Interviewer: The target is 6,7-dimethyl-8-ribityllumazine synthase.

Target sequence: MKNTQSDIGKSDKVSPNWKIGIVHSSFYKEDVLKMVESAQEFLVESGINPDNISVYAVAGCFEIPLIGSALADKGQANALMGLGIVVQGETQHAQEIAKQSARGMMNIQVKYKIPFANEVLHVDSLEDAQVRLDAKGREAAMAVLSSLLLLEDVGMK

Starting nanobody, numbered sequentially along the chain: QVQLQESGGGLEQAGDSLRLSCAASGLTLSDYGAGWFRQAPGKEREFVAYISDDGSKTYYTNSVKGRFTISRDNAKNTVYLQMNSLKPEDTAVYYCARAKGKRPEFNWDKYAYWGQGTQVTVSS

Folding the sequences together gives this model.
């Protein structure tokens, strides 16, 4: 997910009516919610009507693709983001959780042709995640909006 | 008895101003975010405004930005909505609600305690 200057050079502004689903893990909930708030703030600053931003807490990162898929299948999201923290050494399957969550989000993105930004942070310590939460939340929101604009540009609307 | 009570609704002309109040009894507002929602006939309840527990952050639905101002007085356990430059499209029942915590919530189903609502009608 790169910051792109194409938001400034693209034809259309952000649509306030885009429905954005934020699906987040309940592990390290206080920290993950800081990412959620940062993403919400960026979306609203960018013109998304707050009423079109929906937040879903799930038990863990494996449930992010599950709920994302349900939202996409019902036509209730123009874009999604998955937010979470996985700390190496806190779970014996940290790498697998991160990898399979990412694959799930990738599959949904391609199947439904909607953005599904992935900010499930896989870190060596919680402190490493904590110093990046604000930036990563904004980056997830930026990636979603940039992809929506590009999808309109290629004719997907 | 836990209660939120809206007041201040009424019939107004387009361009007028109106101030809604939401007083809480039996529950504390000061540690929680609060919001105003509205529901027009035949429509779903929609978000109008949010204010954080300490008042430092506010959010508004796009159609009311620049016209409406949410505020709070925690000493009086009360939340307000100042509605300027009213339009016929603002006609609705207005509800106040307390969020479940301090974080911004924009969706009505994420709010706990609700008021009974107050009617605002704006004629052209």

Designer: The structures and binding effects are all computed, not measured, and may be mistaken.

Interviewer: Round one changes the binder's Y to F at position 59 and R to K at position 103. What do the old residues touch?

Designer: Y59, in CDR2, rests against target V44. R103, in CDR3, forms salt bridges with target E30 and E37, hydrogen-bonds to the E30 backbone and leans on L33. Predicted binding is greatly reduced, and the variant has no reliable placement. Lysine keeps the charge, so charge alone seems insufficient, though the lost tyrosine hydroxyl could also be responsible.

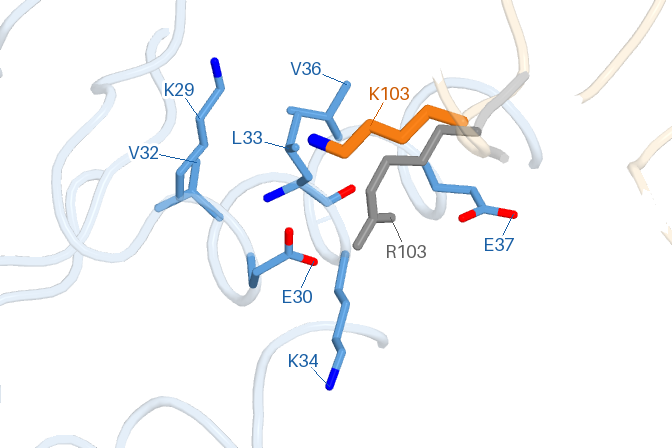
R to K at position 103, overlaid on the earlier pose near target E30, L33 and E37, with the old side chain gray, the new orange and the target blue. The close-ups each come from a single predicted structure, whose polar contacts are dashed; the text follows the consensus of the predictions, so the two can differ.

Interviewer: What about Y to E at position 59 with R to Q at position 103?

Designer: These replace the same contacts, with target V44 and with E30, L33 and E37. Again predicted binding is sharply reduced, with no dependable pose. Removing a positive charge and adding a negative one may suit this acidic helix poorly.

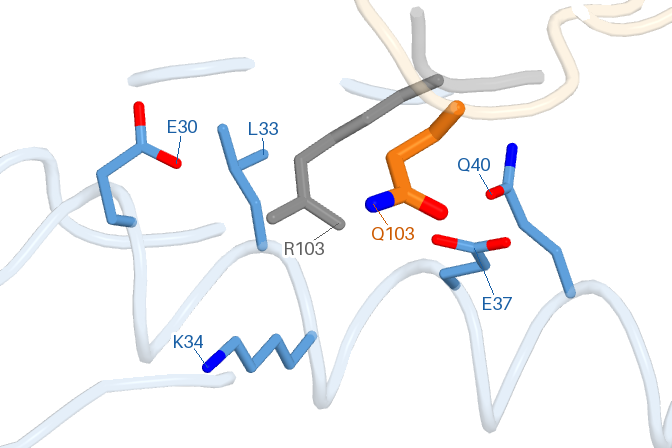
R to Q at position 103, overlaid on the earlier pose near target E30, L33 and E37.

Interviewer: Next come P to H at position 104 and N to Y at position 107, both in CDR3.

Designer: P104 lies against target E37, while N107 grazes D51 and I53 through V55. The pair leaves predicted binding much reduced and the placement uncertain. The larger rings may crowd the interface, but neither mutation can be singled out.

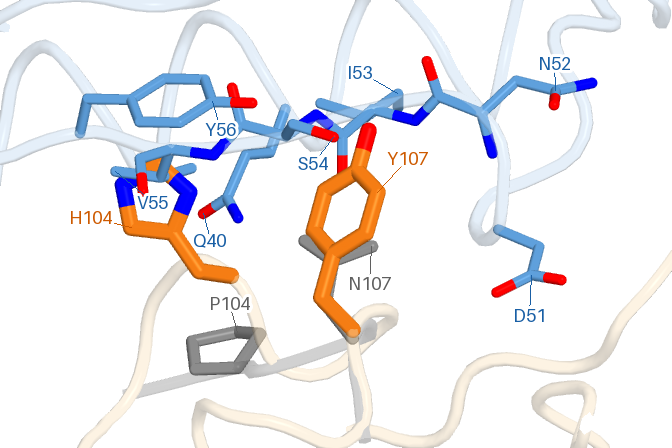
P to H at position 104 and N to Y at position 107, overlaid on the earlier pose near target Q40, D51 and I53.

Interviewer: And R to F at position 103, alone?

Designer: That gives up arginine's salt bridges to target E30 and E37 and its contact with L33. Predicted binding is improved, and this becomes the baseline. F103 nestles against target L33, V36, E37, Q40 and V55. Covering that partly hydrophobic patch is probably worth more than salt bridges that must compete with water.

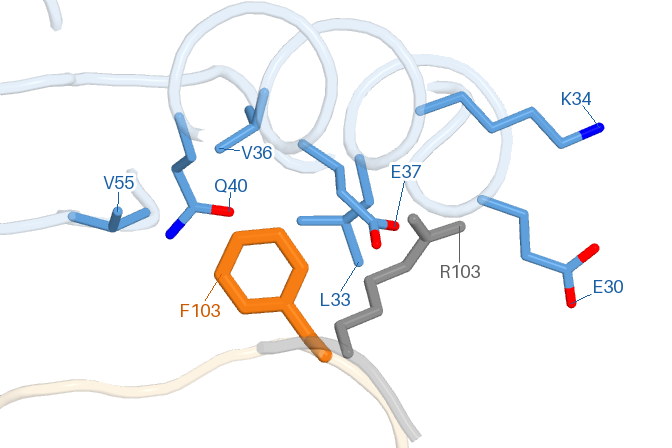
R to F at position 103, with target L33, V36, E37, Q40 and V55.

Interviewer: From there, what happens with Y to T at position 59 and F to Y at position 106?

Designer: Y59 touches target V44, and F106 in CDR3 sits against Q40, P50 and I53. Predicted binding is heavily reduced, and no trustworthy pose emerges. Threonine may be too short, or the added hydroxyl at 106 may be unwelcome among nonpolar neighbours.

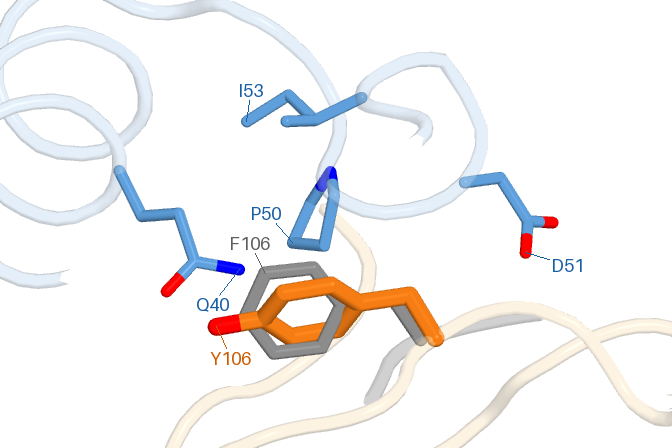
F to Y at position 106, overlaid on the earlier pose near target Q40, P50 and I53.

Interviewer: Then Y to I at position 59, with N to S at position 107?

Designer: In the baseline, Y59 meets target V44 and N107 hydrogen-bonds to the D51 backbone. The result is greatly reduced predicted binding. I59 touches P50 instead of V44, and S107 makes no lasting contact. Both shorter side chains seem to fall short of the original partners.

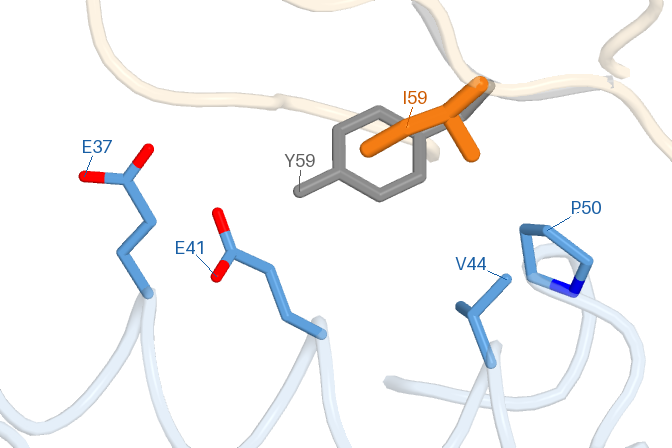
Y to I at position 59, with target V44 and P50.

Interviewer: What does N to D at position 107 do by itself?

Designer: It swaps the amide that bonds to the target's D51 backbone for an acid of similar shape. Predicted binding is strongly reduced, with no credible pose. Aspartate cannot donate a side-chain hydrogen bond, and D51 would likely repel it.

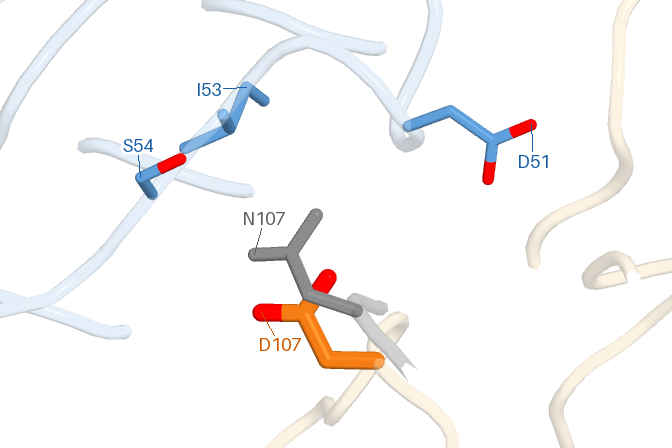
N to D at position 107, with target D51, I53 and S54.

Interviewer: How about P to R at position 104?

Designer: Proline contacts target E37, and its backbone hydrogen-bonds to Q40. With arginine, predicted binding is reduced. R104 touches both and forms a salt bridge with E37, but binder K57 loses its own bridge to E37, and F106 loses target I53. The new charge may merely displace an existing partner.

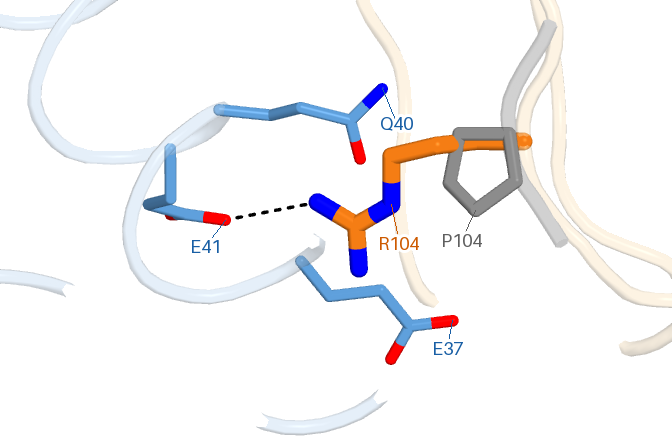
P to R at position 104, with target E37, Q40 and E41.

Interviewer: This round pairs F to T at position 103 with P to N at position 104.

Designer: F103 covers target L33, V36, E37, Q40 and V55, and P104 meets E37 and Q40. Here predicted binding is reduced. T103 reaches only L33, while N104 retains just the backbone bond to Q40. Lost coverage of the patch is a plausible cause.

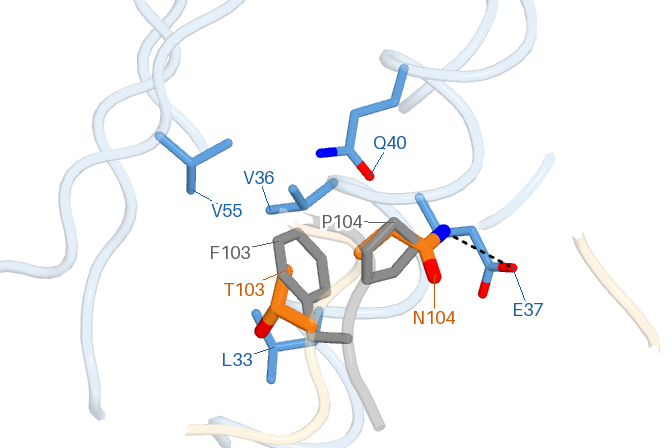
F to T at position 103 and P to N at position 104, with target L33, V36, E37 and Q40.

Interviewer: And P to T at position 104, with E to M at position 105?

Designer: P104 has those E37 and Q40 contacts, and its neighbour E105 has no consistent target partner. Together the mutations improve predicted binding and become the baseline. T104 fits against target E37 and E41 and hydrogen-bonds to both, while its backbone bonds to E37 and Q40. M105 only brushes L33, V36 and Q40.

Elsewhere, binder K57 gains contact with target E41, Y59 bonds to E45 and T61 to D51, while N62 and N107 lose bonds to the G47 and D51 backbones. Threonine supplies hydrogen-bond donors that proline lacks, though removing an acid at 105 may help too.

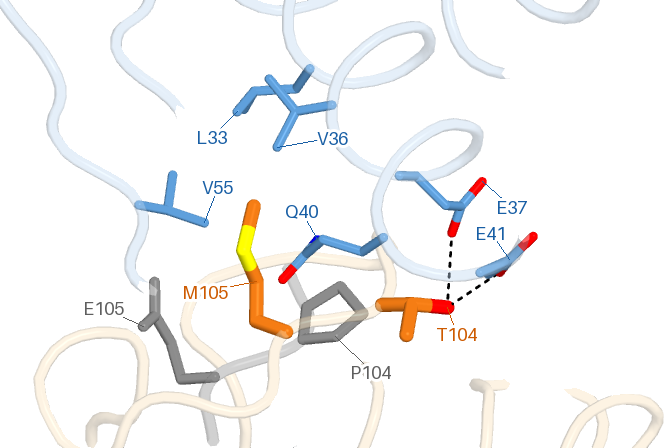
P to T at position 104 and E to M at position 105, with target L33, E37, Q40 and E41.

Interviewer: What about D to G at position 31, in CDR1?

Designer: Binder D31 has no regular contact with the target. Predicted binding is nevertheless greatly reduced, and the pose becomes unreliable. The contacts don't explain this, though glycine might loosen the loop.

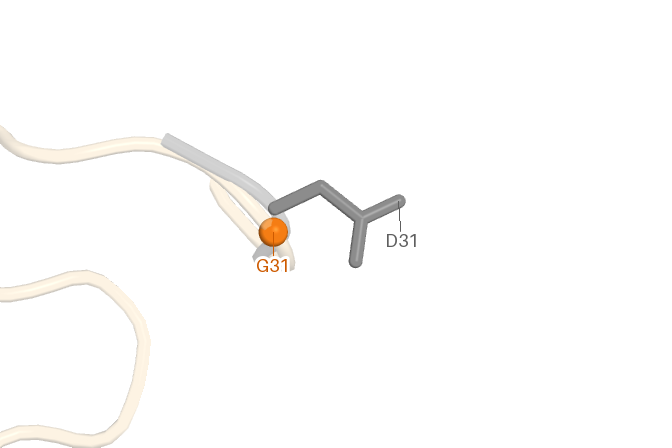
D to G at position 31, overlaid on the earlier pose, with no target residue close enough to draw.

Interviewer: Next are T to A at position 58 and N to Q at position 107.

Designer: T58, in CDR2, has no stable target contact, and N107 now hydrogen-bonds to the backbone of target I53 and V55. Predicted binding is improved, so both mutations join the baseline. Q107 keeps the I53 bond, adds one to Q40 and lies against V55, while A58 makes no steady contact either. The longer amide plausibly spans strand and helix, although its effect isn't isolated.

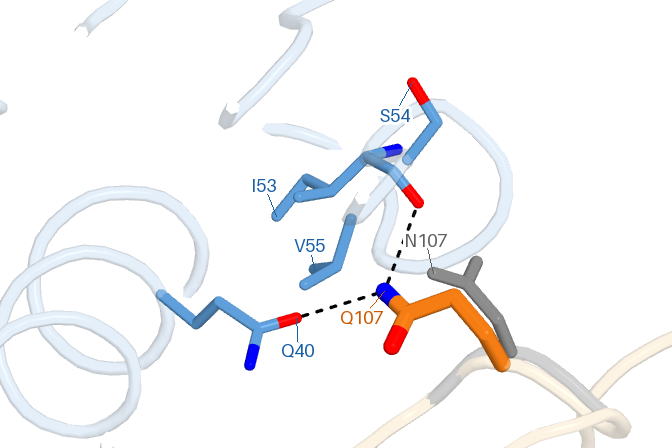
N to Q at position 107, with target Q40, I53 and V55.

Interviewer: How does F to R at position 106 fare?

Designer: The ring sits among target Q40, V44, P50 and I53. Replacing it leaves predicted binding far reduced, without a convincing pose. This largely nonpolar site probably cannot compensate for burying a charge.

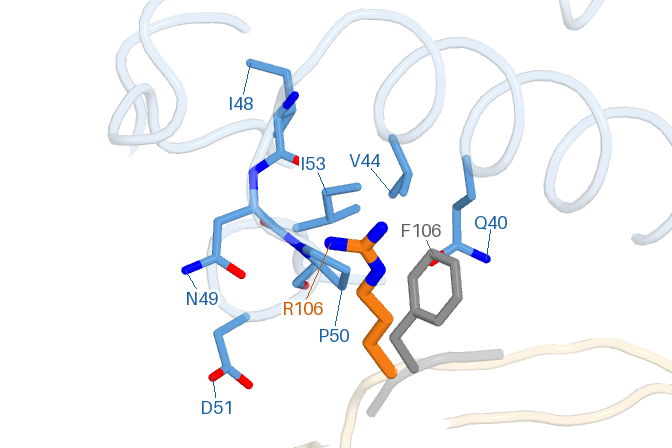
F to R at position 106, overlaid on the earlier pose near target Q40, V44, P50 and I53.

Interviewer: And T to G at position 104?

Designer: Threonine engages target E37 and E41 with its side chain, and E37 and Q40 with its backbone. Predicted binding is reduced. G104 retains only the backbone bond to E37, and binder K57 loses its E37 salt bridge, although M105 settles against target V36. That suggests threonine's side chain itself contributes.

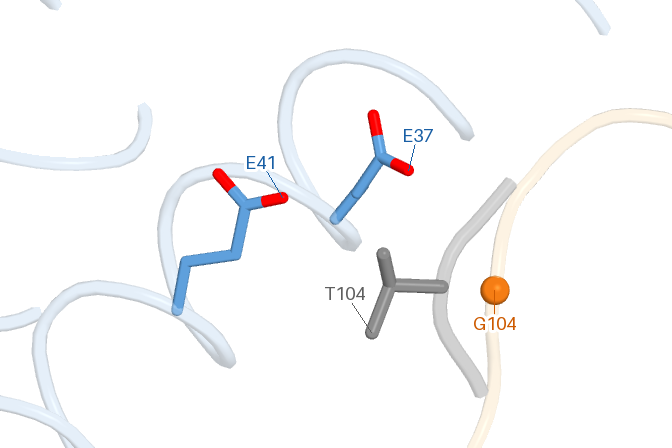
T to G at position 104, with target E37 and E41.

Interviewer: What of T to R at position 104 plus M to I at position 105?

Designer: T104 bonds to target E37, Q40 and E41, and M105 skims L33, V36 and Q40. This brings a large reduction in predicted binding. R104 forms salt bridges with E37 and E41, but threonine's hydrogen bonds are gone, and I105 just grazes Q40. Binder K57 again loses its E37 bridge, and N62 loses its backbone bond to target N49. Arginine may be too bulky here, and isoleucine may add to the cost.

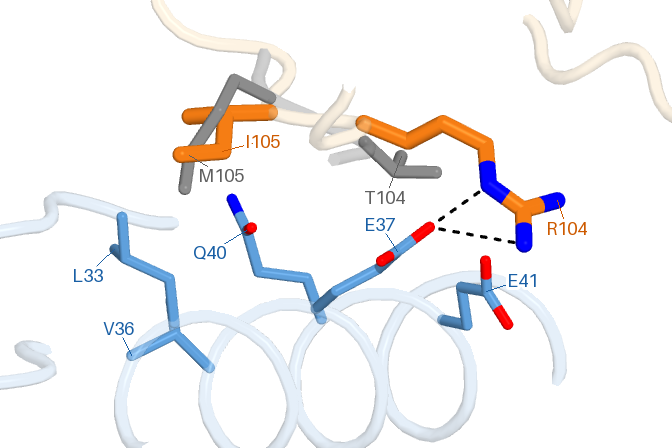
T to R at position 104 and M to I at position 105, with target E37, Q40 and E41.

Interviewer: Take M to Q at position 105 with Q to L at position 107.

Designer: M105 lightly meets target L33, V36 and Q40, while Q107 bonds to Q40 and the I53 backbone and touches V55. Predicted binding is greatly reduced. Q105 finds no lasting partner, and L107 rests on S54 and V55 without those hydrogen bonds. Their loss is a likely cause, but 105 changes too.

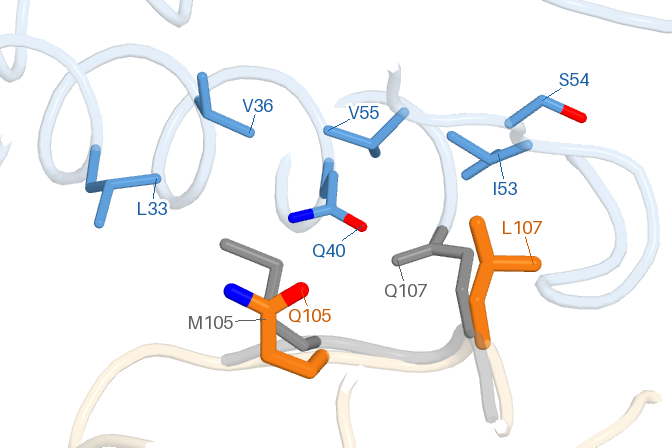
M to Q at position 105 and Q to L at position 107, with target Q40, I53, S54 and V55.

Interviewer: And T to N at position 104?

Designer: Another polar residue takes threonine's place against target E37, Q40 and E41. Predicted binding is reduced. N104 touches E37, bonds to it through its backbone and hydrogen-bonds to E41, but lets go of Q40. Binder K57 loses its E37 bridge and E41 contact, Y59 trades its E45 bond for E41, and F103 and M105 gain contact with target E30 and V36, respectively. Polarity alone seems insufficient, and threonine's compact shape may better preserve the surrounding network.

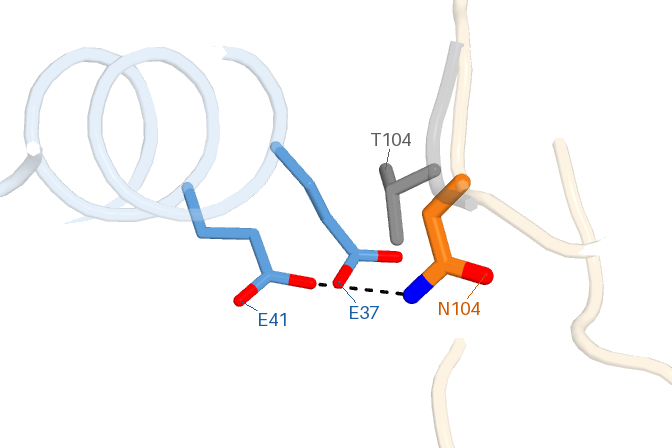
T to N at position 104, with target E37 and E41.

Interviewer: Which design comes out best overall?

Designer: The baseline carrying A58, F103, T104, M105 and Q107. Its predicted binding is greatly improved over the start, and its modelled interface is confident.

Final sequence: QVQLQESGGGLEQAGDSLRLSCAASGLTLSDYGAGWFRQAPGKEREFVAYISDDGSKAYYTNSVKGRFTISRDNAKNTVYLQMNSLKPEDTAVYYCARAKGKFTMFQWDKYAYWGQGTQVTVSS

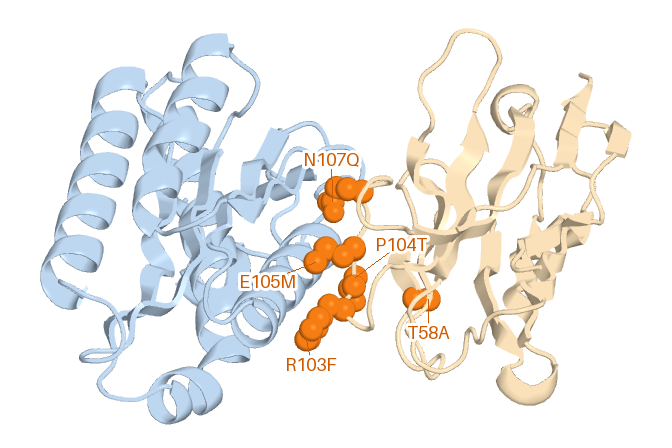
The final complex, with the target pale blue, the binder pale orange and side chains differing from the start as orange spheres.

Interviewer: So what does this target want from a binder?

Designer: The predictions favor aromatic rings at binder 103, over target L33, K34 and E37 in the final model, and at 106, among Q40, V44, P50 and I53. They favor threonine at 104, hydrogen-bonding to target E37 and E41, and a neutral amide at 107, with glutamine linking Q40 to the I53 backbone.

Around that core, binder K57 pairs with target E37 and E41, and Y59 covers V44 and bonds to E45. Framework F47, T61 and N62 hold the target's N49 to D51 loop, and K110 bonds to the V55 backbone. A58 and M105 are carried along without evidence of separate benefit.

The predictions disfavor arginine at 104 or 106, glycine or asparagine in place of T104, aspartate at 107 and glycine at 31. Every replacement of Y59 also fares poorly, though always alongside another mutation. Despite the target's acidic surface, close fit and well-placed hydrogen bonds appear to matter more than extra positive charge.